User: The target is the putative metal-dependent hydrolase YfiT, from bacteria: MTSVNLSYPIGEYKPRESISKEQKDKWIQVLEEVPAKLKQAVEVMTDSQLDTPYRDGGWTVRQVVHHLADSHMNSYIRFKLSLTEETPAIRPYDEKAWSELKDSKTADPSGSLALLQELHGRWTALLRTLTDQQFKRGFYHPDTKEIITLENALGLYVWHSHHHIAHITELSRRMGWS

The starting design is a 74-residue minibinder: ELSFYAFYIRLFRAYDDAAAGGGSDEDLDDLEIEWDLVVEMGLSDDEAEQVLREVFPEFSDADFEEAARRRAAR

This is the structural model for those sequences.
Amino acid sequence: MTSVNLSYPIGEYKPRESISKEQKDKWIQVLEEVPAKLKQAVEVMTDSQLDTPYRDGGWTVRQVVHHLADSHMNSYIRFKLSLTEETPAIRPYDEKAWSELKDSKTADPSGSLALLQELHGRWTALLRTLTDQQFKRGFYHPDTKEIITLENALGLYVWHSHHHIAHITELSRRMGWS
Amino acid sequence: ELSFYAFYIRLFRAYDDAAAGGGSDEDLDDLEIEWDLVVEMGLSDDEAEQVLREVFPEFSDADFEEAARRRAAR
Repeated sequence: MTSVNLSYPIGEYKPRESISKEQKDKWIQVLEEVPAKLKQAVEVMTDSQLDTPYRDGGWTVRQVVHHLADSHMNSYIRFKLSLTEETPAIRPYDEKAWSELKDSKTADPSGSLALLQELHGRWTALLRTLTDQQFKRGFYHPDTKEIITLENALGLYVWHSHHHIAHITELSRRMGWS
Repeated sequence: ELSFYAFYIRLFRAYDDAAAGGGSDEDLDDLEIEWDLVVEMGLSDDEAEQVLREVFPEFSDADFEEAARRRAAR
């Protein structure tokens, strides 16, 4: 992929009208397990390993851990806004700029790991209370100009979590750090 | 059903590539990682390959054969 079309990078595909309860339950379970999987992937890493980019030109492992915490704090807030307001416009944030801040670049990952553990506990507990109608609520993203339903956002953040963890574990495999 | 997974992969990649600090995404490692993720989310190997061919048209048949071989060898 030589460039990204930011105005409509994903084409015109309309998701299925509904995601089954079974699929949502599976995704909630996966989301609950994310902090433990991330911790397993990074807790034994040295500072040198943490400060290794997961690929050429990419973030370091340290930055990815802190990014997951930042991203999922924002997502949790967006879920609650969507459940208490009618299609709220969420505030985008500059993920690259946040990851260049000194805490993202230098802080020990333990704080973000602990934050993710408690955040995902609250997040999945909330998700397990939602009705089908509540899962059809959504939020408006001003940058993409799209409304994203909560059931679709659940799938997105499961994917987001798996993607980043997979890059960390694949880096460890390639480098022989097992 | 398969188009559903392709939509989510495209959405995530657009956000991640634009915001996550970049890096090369033409590597077979990326293809293998996405393949593993789709299978972990519940698709068979064949279903995952079908989705990934739709999402990553830049990879050739030979690339997909090599990625499949690497995954089987692990």

What is the site like?

Reply: It combines a helical surface of the target, including Trp159, His162, His163, His167 and Glu170, with loops carrying Tyr13 and Arg55, so it offers both aromatic rings and charges. The starting design has no reliable placement on it. All structures and binding effects here are a model's estimates, presumably sensible but unmeasured.

User: What does Phe4Trp + Ile9Leu + Ala20Phe do for the binder?

Reply: Computed binding stays about level. The candidate enlarges a ring and reshapes an aliphatic side chain in the first helix, and adds a ring to the following loop. Its placement remains uncertain, and the start stays the working design.

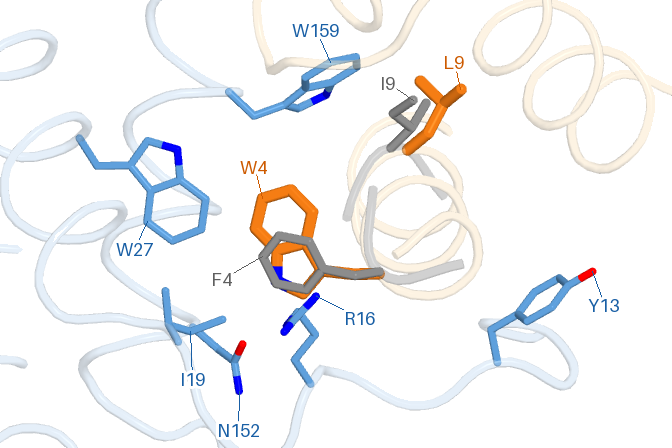
Phe4Trp + Ile9Leu, with old side chains gray, new ones orange and target residues, including Tyr13, Trp27 and Trp159, blue. Throughout, dashed lines are the polar contacts of just the one model drawn; a bond that most other predictions lack is treated as absent in the text.

User: And Phe4Asp + Asp16Glu + Ala19Met?

Reply: The modelled interaction is essentially unchanged. An acid replaces a ring in the first helix while two loop side chains lengthen, but no dependable binding geometry emerges. None is kept.

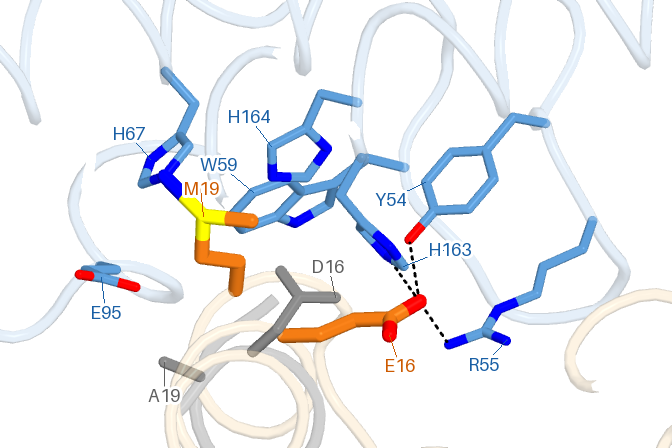
Asp16Glu + Ala19Met with target residues including Tyr54, Arg55 and His163.

User: What about Asp30Asn + Leu37His + Glu40Asp?

Reply: The modelled interface deteriorates. The second helix loses a charge, trades a hydrophobic side chain for a polar ring and has an acid shortened. With no trustworthy contacts, the cause stays open.

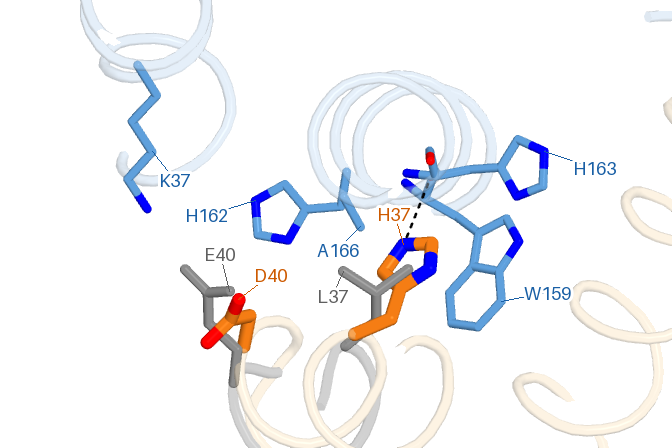
Leu37His + Glu40Asp with target residues including Trp159, His162 and His163.

User: How does Asp29Tyr fare?

Reply: Computed binding holds roughly steady. Exchanging this second-helix acid for an aromatic ring does not settle the binder into place, so the working design stands.

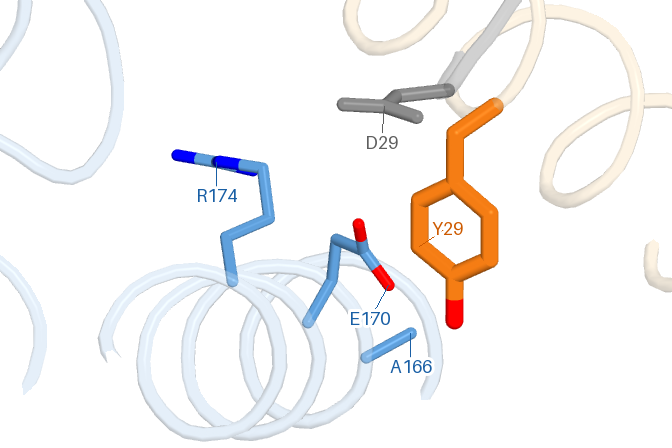
Asp29Tyr with target Ala166, Glu170 and Arg174.

User: What happens with Asp17Met + Asp25Lys + Ile33Lys?

Reply: The modelled interaction gets weaker. The loop loses an acid, and the second helix gains lysines in place of an acid and a hydrophobic residue. Either the charge shift or the lost hydrophobic surface could matter, but the geometry is too uncertain to tell.

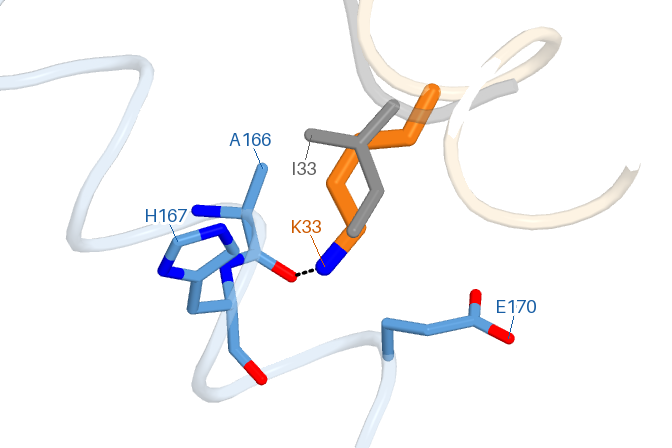
Ile33Lys with target Ala166, His167 and Glu170.

User: And Ile33Ala by itself?

Reply: Computed binding goes down. Alanine cuts this second-helix side chain back to a methyl group, which suggests that isoleucine's bulk is useful, although neither version is placed well enough to assign contacts.

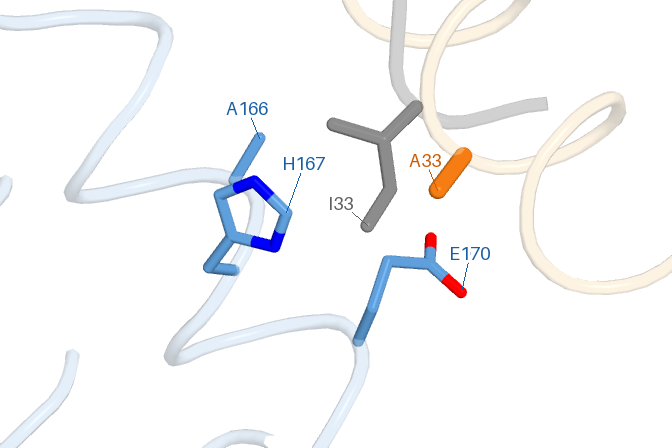
Ile33Ala with target Ala166, His167 and Glu170.

User: What comes of Phe7Leu + Ile9Glu + Asp25Glu?

Reply: There is little change in computed binding. The first helix loses a ring and gains a charge, and an acid in the second lengthens. With the binder still unsettled, this says little about what those positions tolerate in a formed interface. The start remains the working design.

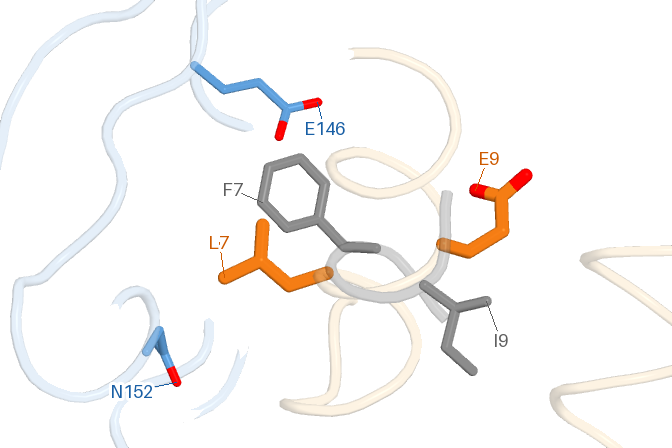
Phe7Leu + Ile9Glu, with the old binder overlaid on the new pose, and target Glu146 and Asn152.

User: How about Asp17Phe + Ala19Pro?

Reply: The modelled interface improves, and this candidate becomes the working design. The binder now takes a defined position, with Phe17 in its loop lying against target Arg55 and Pro19 just grazing that residue. An aromatic ring suits arginine's flat, charged end, and proline may stiffen the loop, but their contributions cannot be separated.

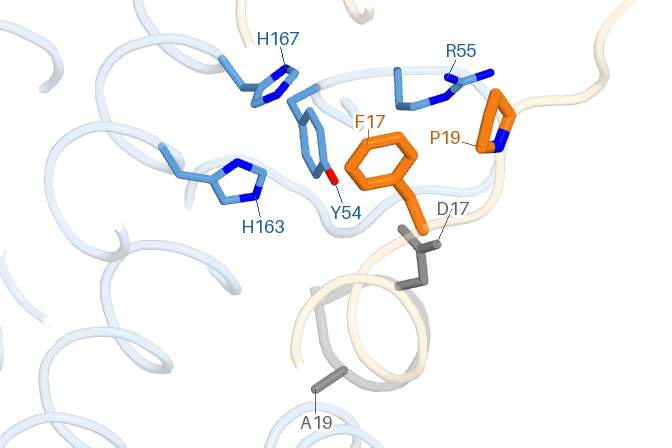
Asp17Phe + Ala19Pro, with the old binder overlaid on the new pose, and target Tyr54, Arg55, His163 and His167.

User: On that background, what does Glu34Ser do?

Reply: Computed binding drops. Glu34, in the binder's second helix, hydrogen-bonds to target His163 and His167, whereas the serine version has no reliable placement. Serine is probably too short to reach those rings, and it lacks the carboxylate. Glu34 stays.

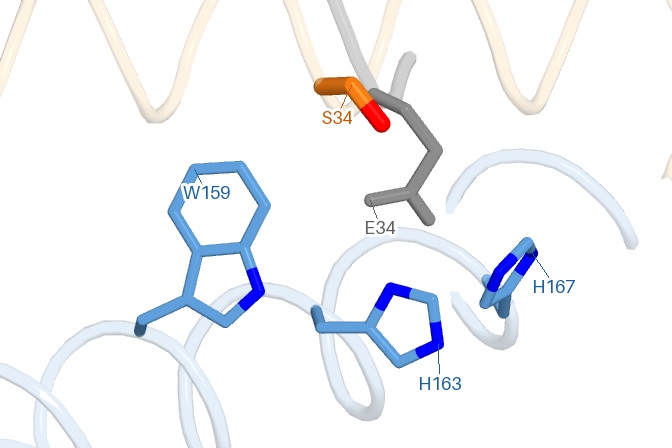
Glu34Ser with target Trp159, His163 and His167.

User: And Ile33Trp?

Reply: The modelled interaction gets much weaker. Binder Ile33 rests against target His167 and Glu170, and with tryptophan the whole arrangement becomes uncertain. Since alanine also does worse, the position seems to need a medium-sized side chain that fills the space without crowding it.

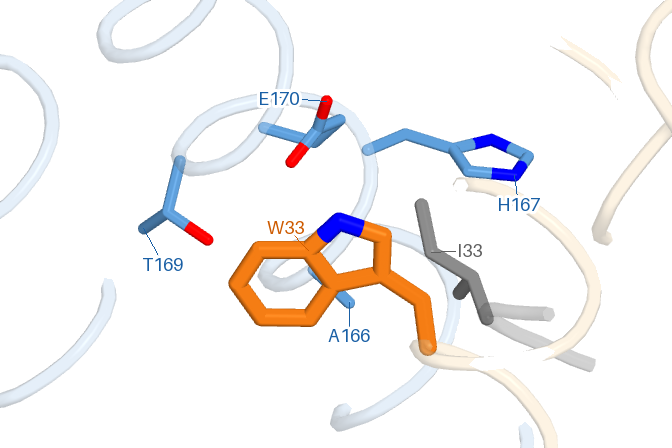
Ile33Trp with target Ala166, His167, Thr169 and Glu170.

User: What about Asp30Glu + Ile33Ser?

Reply: The modelled interface deteriorates sharply. In the working design, Asp30 forms a salt bridge with target Arg55 and touches target His167, which binder Ile33 also contacts. The candidate loses its defined position and is set aside. A small, polar serine plausibly gives up isoleucine's packing, but the pair does not isolate either replacement.

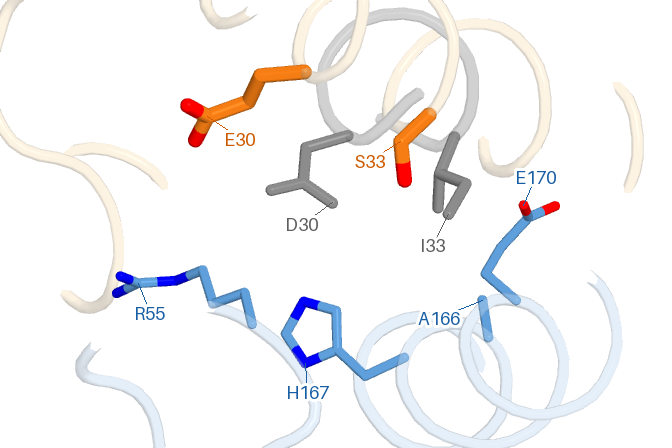
Asp30Glu + Ile33Ser with target Arg55, Ala166, His167 and Glu170.

User: How does Phe4Arg + Asp29Ile + Asp30Glu fare?

Reply: Computed binding goes up, and all three replacements enter the working design. Binder Phe4 lies against target Tyr13 and Asn152; Arg4 keeps the Tyr13 contact, reaches target Ile19 and hydrogen-bonds to the backbone of target Glu17. Binder Asp29 pairs with target Arg173 but sits near the like charge of target Glu170. Ile29 instead nestles against target Glu170 and Arg174, perhaps relieving repulsion. Binder Glu30 hydrogen-bonds to target His167, though without aspartate's salt bridge to Arg55.

The binder also shifts. Its Tyr8 gains a hydrogen bond to the backbone of target Asn152 and contact with Gly155, and its Leu11 meets target Leu156. Meanwhile its Tyr5 leaves target Arg16, and its Phe7 leaves target Thr144. No single replacement can take the credit.

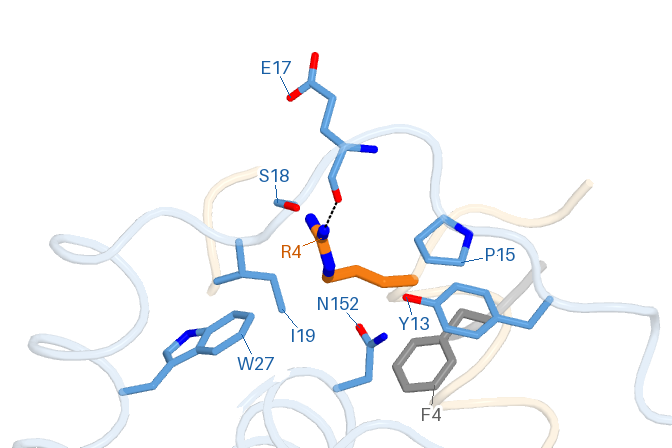
Phe4Arg with target residues including Tyr13, Glu17, Ile19 and Asn152.

User: What happens with Phe7Val + Glu30Thr + Glu34Leu?

Reply: Computed binding falls steeply. Binder Phe7 covers target Ile10 and Tyr13, binder Glu30 hydrogen-bonds to target His167, and binder Glu34 leans on target Trp159 while hydrogen-bonding to His163. Removing the ring and both carboxylates probably undermines both helices at once, and the candidate has no dependable placement.

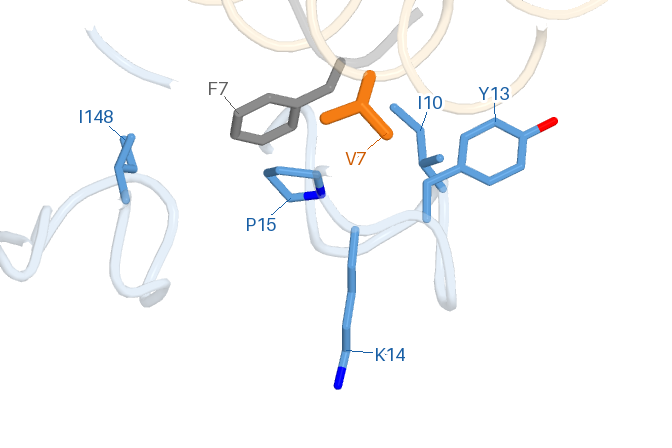
Phe7Val with target residues including Ile10, Tyr13 and Ile148.

User: And Ile9Lys + Glu40Lys?

Reply: The modelled interaction weakens, so neither is kept. Binder Ile9 sits against target Trp159, while Lys9 finds no steady partner. Binder Lys40 makes fuller contact with target His162 than Glu40 does, but the binder shifts: its Arg4 loses target Glu17 and Ile19, and its Phe7 loses target Tyr13. The first helix's losses may outweigh that gain.

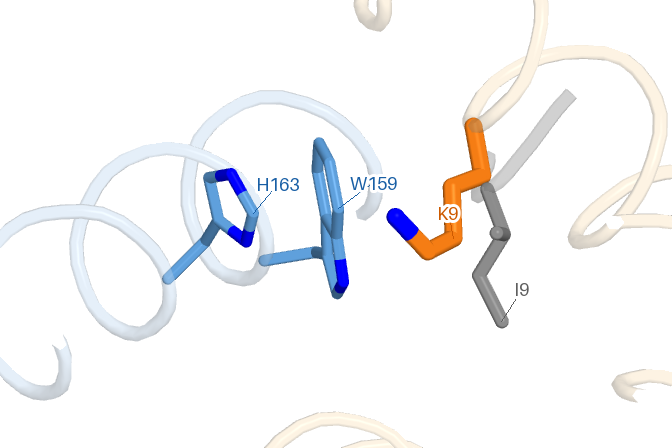
Ile9Lys with target Trp159 and His163.

User: What does Leu37Val do?

Reply: The modelled interface improves greatly, and valine joins the working design. Leu37, in the binder's second helix, contacts target Trp159, His162 and His163, while Val37 keeps only Trp159 and His162. Elsewhere, binder Tyr5 meets target Trp27, binder Glu30 forms a salt bridge with target Arg55, and binder Glu40 settles against target His162. A smaller side chain that is still hydrophobic may let the helices seat better. That fits the poorer candidate containing the bulkier, polar His37, although it carries other replacements too.

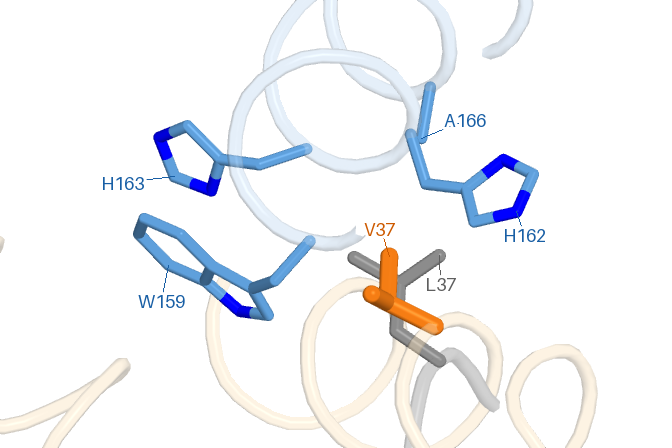
Leu37Val with target Trp159, His162, His163 and Ala166.

User: Which design ranks highest overall?

Reply: The one carrying Phe4Arg + Asp17Phe + Ala19Pro + Asp29Ile + Asp30Glu + Leu37Val. Its computed binding is far above the start's, and its interface is predicted with confidence.

Its sequence is: ELSRYAFYIRLFRAYDFAPAGGGSDEDLIELEIEWDVVVEMGLSDDEAEQVLREVFPEFSDADFEEAARRRAAR

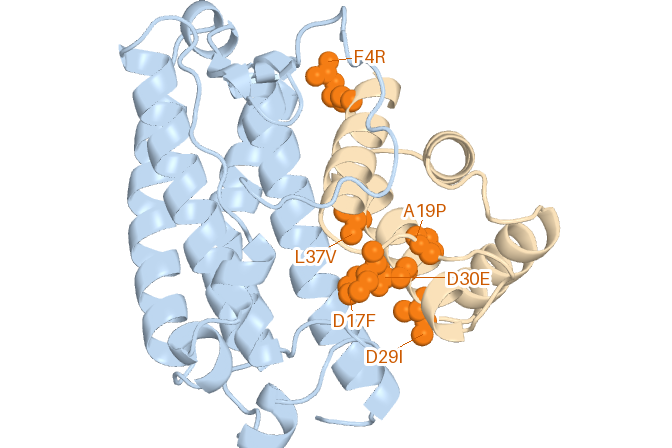
The whole final complex, with the target pale blue, the binder pale orange and side chains that differ from the start as orange spheres.

User: What does this target want from a binder?

Reply: The predictions favor hydrophobic cover around target Trp159, supplied by binder Tyr8, Ile9, Phe12, Val37 and Met41. Single replacements give the clearest preferences, all in the binder's second helix: compact valine at 37, medium-sized isoleucine at 33, and glutamate at 34, which hydrogen-bonds to target Trp159 and His163 in the final model.

Combined replacements lend less direct support to binder Arg4 and Phe7 beside target Tyr13, uncharged Ile29 beside target Glu170, and Glu30 linking target Arg55 and His167. Binder Glu26 and Asp27 also pair with that arginine. Binder Phe17 and Pro19 accompany the first defined placement but are not among the final contacts, so their role may be indirect.

The predictions disfavor very small or very bulky side chains at binder position 33 and losing the carboxylate at 34. More tentatively, they argue against lysines at 9 and 40 together, and against giving up the ring at 7 or the acid at 30.